The binder covered a patch of 3-dehydroquinate dehydratase made of an exposed strand edge, the largely hydrophobic face of the helix beside it, and a rim of polar and charged side chains. The starting design, a 71-residue minibinder, laid its first strand along that edge and its first helix against the target's helix. Every effect described here was computed from predicted structures, and none has been confirmed by experiment.

Target sequence: MKRFLSISGPNLNLLGQRKTSIYKEASLDEIHSKLMKKATELGVEVDCVQFNSEGDIIDCMQTVPGKYEGVILNAGALAHYSYALRSAIGTMLVPCVEVFISNVYAREDFRHKSVLADVCVGVISGFGANSYVLALEALVNLVKP

Starting binder: SRDFSAARVRRIARRAAESVEENGIGVIYFGRVDARDPEVLKAARRLASSNGLEFRPLDERSIEFIFDASN

Backbone model:
């Protein structure tokens, strides 16, 4: 059975616990539940992890080859400046879809704001919790015959 | 295939269109697609036209959809 990994970066463990908008955002646990439900529907498995440390994310990515068929990455603020993470994605040689819960690009070219986007096979931004679910669908679509 | 086919692009983009929150903006970038394939372009144009979306080929291997419900 094909297996996928969802990685959420710094501070994303606080989703749904902060007064950050005029509407309630989904918690990370809710996102993980949605991903697991979708994975079952698609006949695949998904593991979900969150780290605040850049180094832990990189270490985790080094375990991906040979174990996971694709990675969903919400790198948080690291997406805007971490060339170390960019290198980890590029070296992993497993397709990675970058996601954002909020639309961080509006109508701008995302490649001007994310240093990760151009080493990923896709970017999905601004669909809330569904950004992750859409990313899983895209990766399964990409790797299945 | 390691590439997003026309059918796959359409399926994912349609689901995204159903997920855009009211008054929100969403973006999907596909970086593993043949943007010169007539079937990909036809599917992308039809989807964009039918849903009032923006579609942009960014280079020969990538396309982008902008889902703008804020208007």
């Amino acid at each position: 059975m094909k297996r996928f990994l969802s990685i959420s970066g710094p501070n994303l463990n606080l989703l749904g616990q902060r007064k950050t908008s005029i509407y309630k955002e989904a918690s990370l646990d809710e996102i993980h539940s949605k991903l697991m439900k979708k994975a079952t529907e698609l006949g695949v498995e998904v593991d979900c992890v969150q780290f605040n440390s850049e180094g832990d994310i990189i270490d985790c990515m080094q375990t991906v080859p040979g174990k996971y068929e694709g990675v969903i990455l919400n790198a948080g603020a690291l997406a805007h400046y971490s060339y170390a993470l960019r290198s980890a994605i590029g070296t992993m040689l497993v397709p990675c879809v970058e996601v954002f819960i909020s639309n961080v690009y509006a109508r701008e070219d995302f490649r001007h704001k994310s240093v990760l986007a151009d080493v990923c096979v896709g970017v999905i931004s601004g669909f809330g919790a569904n950004s992750y679910v859409l990313a899983l669908e895209a990766l399964v679509n990409l790797v299945k015959p | 295939s390691r590439d997003f086919s026309a059918a796959r692009v359409r399926r994912i983009a349609r689901r995204a269109a159903e997920s855009v929150e009211e008054n929100g903006i969403g973006v999907i970038y596909f970086g593993r697609v043949d943007a010169r394939d007539p079937e990909v372009l036809k599917a992308a144009r039809r989807l964009a036209s039918s849903n009032g979306l923006e579609f942009r080929p960014l280079d020969e291997r990538s396309i982008e959809f902008i889902f703008d419900a804020s208007n």

Each step made one or two swaps in the binder and was compared with the running best, initially the starting design.

Step 1 was G31→Q + F67→I. G31, just past the binder's first strand, made a backbone hydrogen bond with target V121, while F67 on the third strand rested against target F127. Predicted affinity fell, and the variant could not be placed with confidence. Glutamine may have crowded a tight backbone contact, or isoleucine may have been a poor substitute for the aromatic ring.

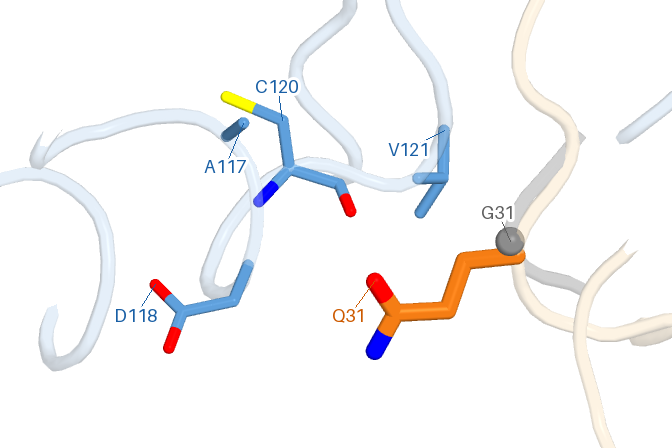
G31→Q near target A117, D118, C120 and V121, with the old side chain in gray, the new one in orange and target residues in blue. Here and below, any dashes link polar atoms that lie close in one sampled model; the description keeps to bonds found in a majority of the models.

Step 2 combined I63→V + F67→N on the third strand. I63 had no consistent contact with the target, and F67 lay against target F127. The pair came out far behind in the prediction, with no reliable pose. A small polar amide would cover F127 poorly, although trimming I63 could also have disturbed the binder's own packing.

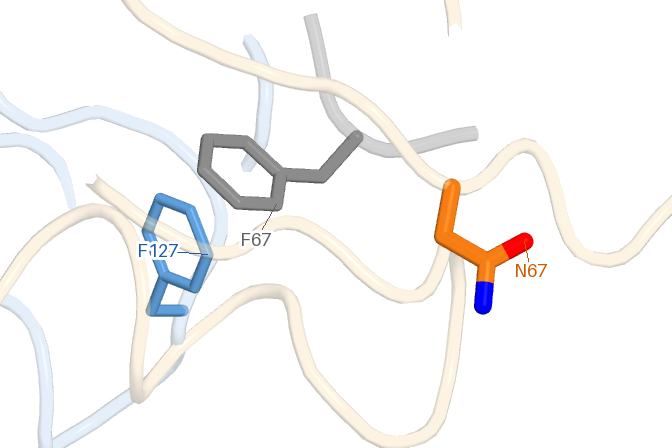
F67→N beside target F127, with the variant overlaid on the earlier design's pose.

Step 3 changed the first strand with V27→A + Y29→N. The backbones of these residues paired with target S125 and V123, respectively, and Y29 also leaned on target F110, G122 and V123. Predicted affinity held roughly level. Both backbone bonds survived, A27 touched target A106, and N29 kept F110 but shed the other packing, while binder I25 lost touch with target N103. The strand pairing seemed to matter more than these particular side chains.

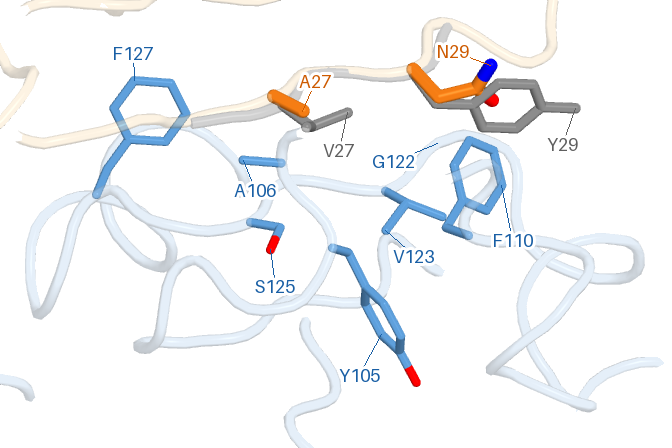
V27→A + Y29→N among target Y105, A106, F110, G122, V123, S125 and F127.

Step 4 was R15→K in the first helix, where arginine formed a salt bridge with target E137 and sat near the like-charged target K38. The prediction hardly moved. Lysine reproduced those contacts, suggesting that either positive side chain would serve. Binder R8 lost a hydrogen bond to target N141, at no evident cost.

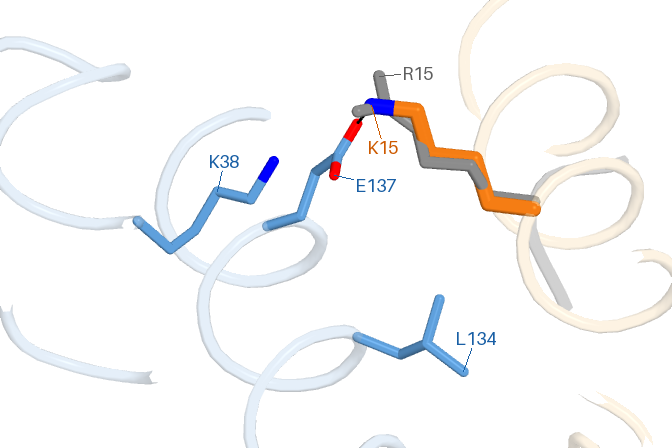
R15→K with target K38, L134 and E137.

Step 5, A16→W, replaced a helix alanine nestled against target F127 and L134. This was expected to hurt badly, and no dependable pose emerged. The methyl group probably filled a shallow space between the partners that could not accommodate an indole ring.

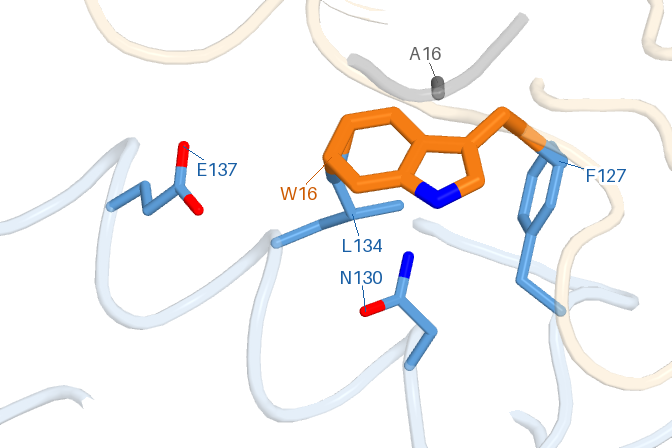
A16→W amid target F127, N130, L134 and E137.

Step 6 made I66→R on the third strand, where isoleucine only grazed target R107. Predicted affinity fell steeply, and the binder's position became uncertain. So slight a contact could hardly explain that. The new charge may have repelled R107, or the binder may have needed isoleucine to support its fold.

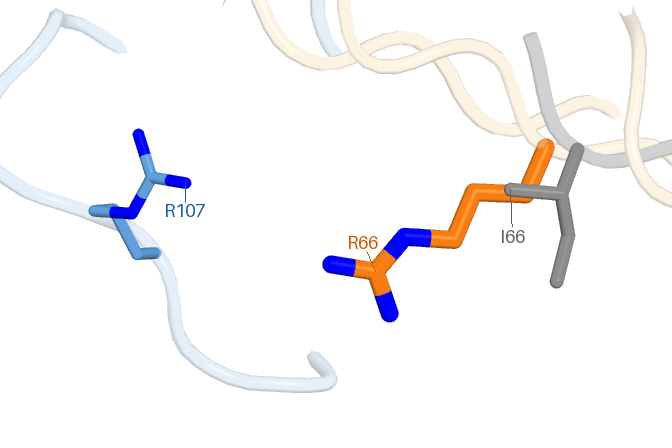
I66→R near target R107.

Step 7 was D68→N, at a third-strand aspartate that formed a salt bridge with target R107. The variant came out behind in the prediction and lacked a trustworthy pose. Asparagine is nearly the same size but neutral, so the missing negative charge was the likely cause.

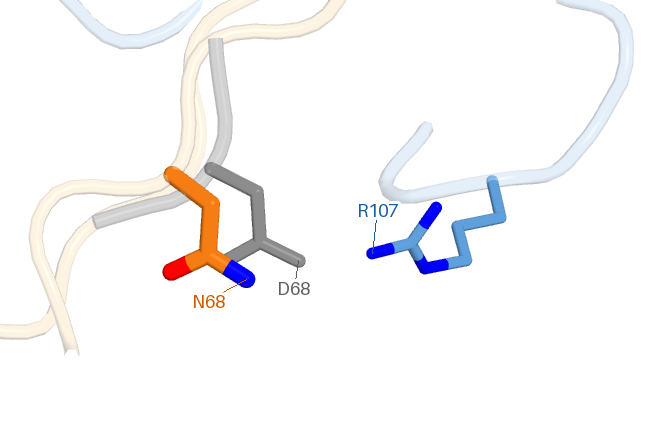
D68→N near target R107.

In step 8 the swap was F4→N. This phenylalanine, in the binder's N-terminal loop, sat on target A138 and L142. Predicted affinity fell sharply, with no convincing placement of the binder. The ring probably anchored the loop on a greasy patch that a short polar side chain could not cover.

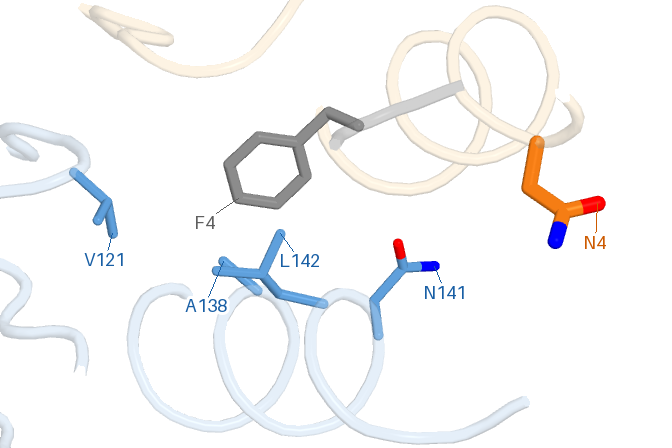
F4→N with target V121, A138, N141 and L142, the variant overlaid on the earlier design's pose.

Step 9 tried F4→Y at the same contact with target A138 and L142. It was expected to hurt, though less than asparagine, and the pose was again unreliable. Keeping the ring may have preserved some packing, but the added hydroxyl presumably lacked room or a partner in these nonpolar surroundings.

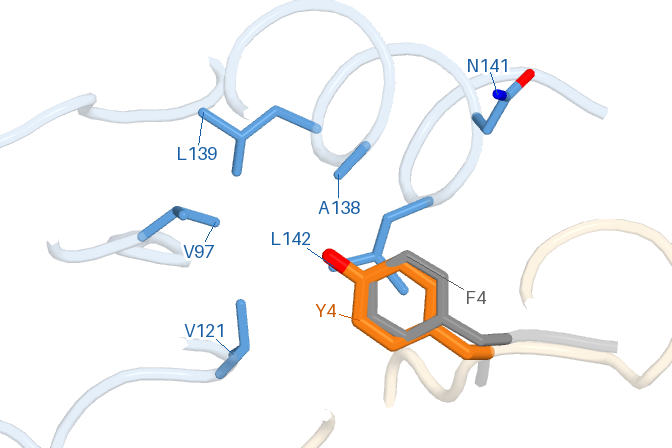
F4→Y with target V97, V121, A138, L139, N141 and L142.

Step 10 was I25→T, on the first strand, where isoleucine pressed against target N103. Predicted affinity rose by a large margin, and this became the running best. T25 formed a hydrogen bond with N103, while binder R8 lost one to target N141. Threonine likely suited the spot because it kept a branched, strand-friendly shape and gave the target's amide a polar partner.

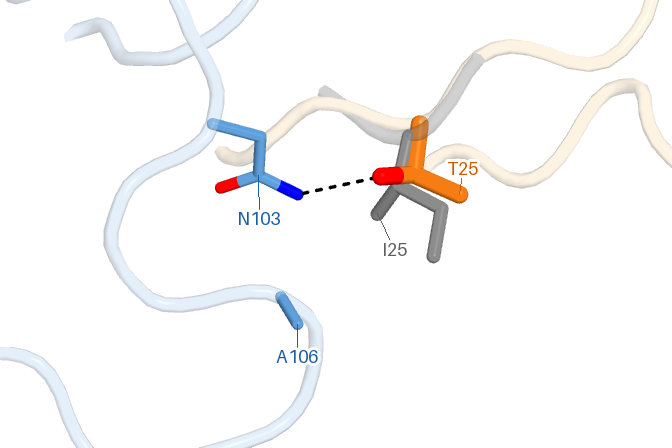
I25→T next to target N103 and A106.

Step 11 paired R8→E + V27→T. In the running best, R8 on the first helix lay against target N141, and V27 shared a backbone hydrogen bond with target S125. The pair came out ahead in the prediction, and both swaps were carried forward. E8 and T27 kept those contacts, and binder R2 gained a hydrogen bond to the backbone of target N141. That bond may have contributed, as may a better charge balance on the arginine-rich helix, but neither swap was tested alone.

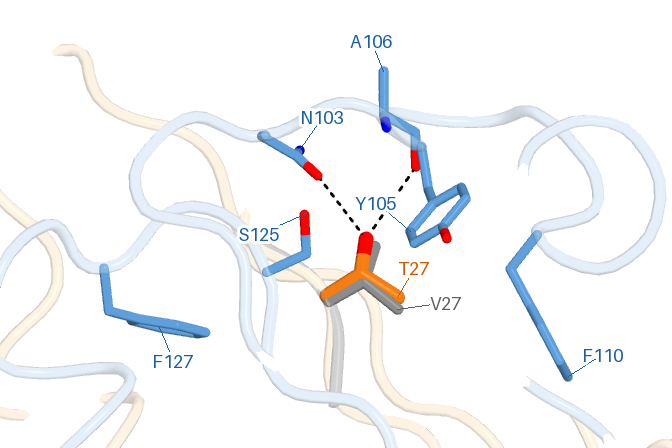
V27→T among target N103, Y105, A106, F110, S125 and F127.

Step 12 introduced S19→V late in the first helix, where serine touched target N130. The swap was expected to help and joined the running best. Valine kept N130 and also reached target L134, plausibly extending the hydrophobic contact beside binder A16. Elsewhere, binder F4 picked up target V121, and R2 gave up a hydrogen bond to the backbone of target K144.

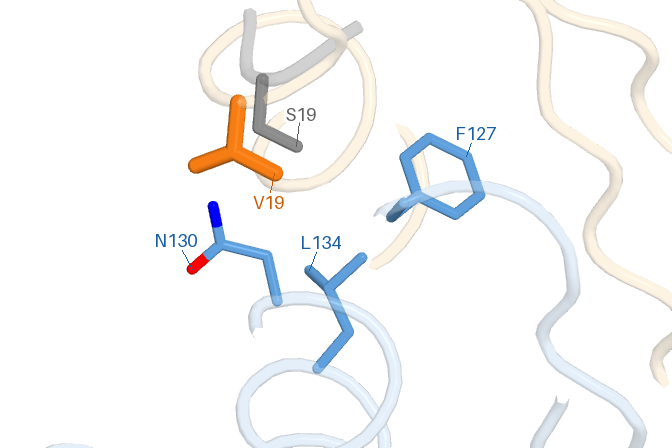
S19→V with target F127, N130 and L134.

Step 13 was G31→I, at the glycine whose backbone bonded to target V121. Predicted affinity fell a long way. The binder shifted, the hydrogen bond disappeared, and I31 merely brushed target V121 and G122. Binder I12, T27 and Y29 also lost their packing against target E137, F110 and G122, respectively. As with glutamine in step 1, a side chain here may have obstructed the close approach or backbone shape that glycine allowed.

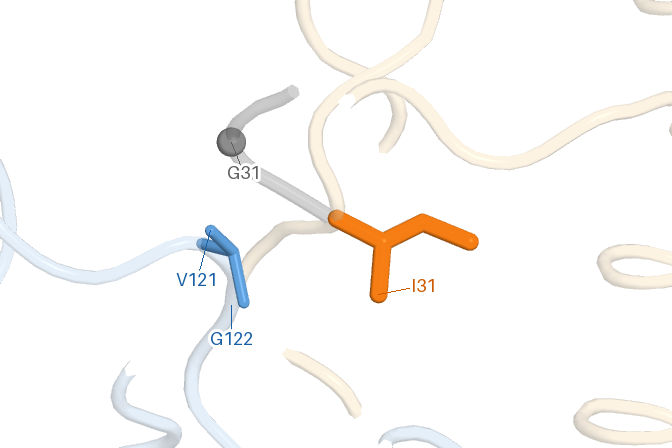
G31→I beside target V121 and G122.

Step 14 made G26→S on the first strand, where glycine lightly touched target N103, S125, G126 and F127. It came out far behind in the prediction. Serine packed against G126 and F127 and hydrogen-bonded to the G126 backbone, and binder T25 now touched target A106. However, T25 lost its hydrogen bond to N103, and binder D59 lost a salt bridge with target R111. Even a small side chain apparently nudged the strand enough to cost more than its new contacts were worth.

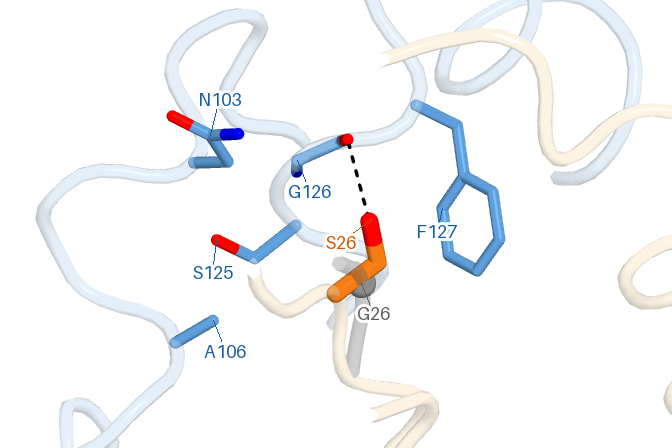
G26→S among target N103, A106, S125, G126 and F127.

Step 15 was D3→I in the N-terminal loop, where aspartate made only glancing contact with target L142. Predicted affinity stayed about the same, and the swap was not kept. Isoleucine came no more firmly against L142, and binder T27 lost its packing on target F110. The position probably lay too far out for added hydrophobicity to pay.

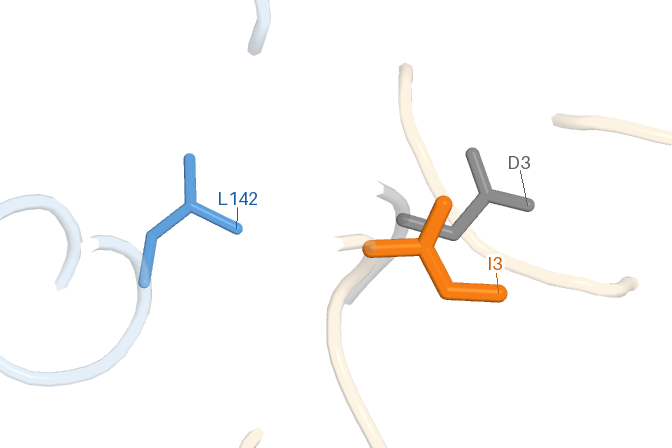
D3→I near target L142.

Step 16 combined R2→Y + G31→I. R2, in the N-terminal loop, hydrogen-bonded to the backbones of target N141 and L142 and lay against L142, while G31 bonded to target V121. The combination was expected to hurt severely and gave no credible pose. G31→I had already caused a large drop alone, so the effect of tyrosine remained unclear.

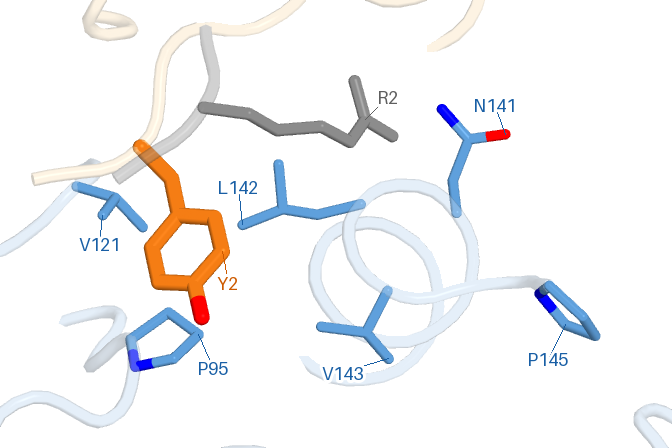
R2→Y with target P95, V121, N141, L142, V143 and P145.

The best design overall was the one from step 12, carrying R8→E + S19→V + I25→T + V27→T. It came out far ahead of the start in the prediction, with a confidently modelled interface.

Final binder: SRDFSAAEVRRIARRAAEVVEENGTGTIYFGRVDARDPEVLKAARRLASSNGLEFRPLDERSIEFIFDASN

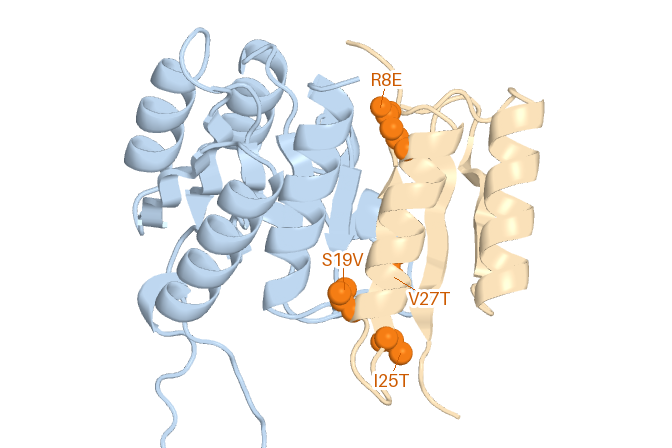
The whole final complex, with the target in pale blue, the binder in pale orange and the side chains that differ from the start as orange spheres.

For this target, the predictions favored a binder strand paired closely with the exposed edge, with binder positions 27, 29 and 31 making backbone bonds to target S125, V123 and V121. Side chains at 27 and 29 had some latitude, whereas 26 and 31 did best as glycine. At 25, threonine bonding to target N103 was clearly preferred over isoleucine.

Over the hydrophobic face, they favored well-fitted nonpolar side chains on the binder: phenylalanine at 4 against target V121, A138 and L142, a small alanine at 16 against F127 and L134, and valine at 19 reaching L134. Binder F67 also covered F127, though it was only ever changed alongside another residue. At the rim, either arginine or lysine at 15 could pair with target E137, and aspartate beat asparagine at 68, although its salt bridge with target R107 was not evident in the final model. The things to avoid were polar groups at 4, bulk at 16, arginine at 66, and side chains in place of the two glycines, even when they brought new contacts.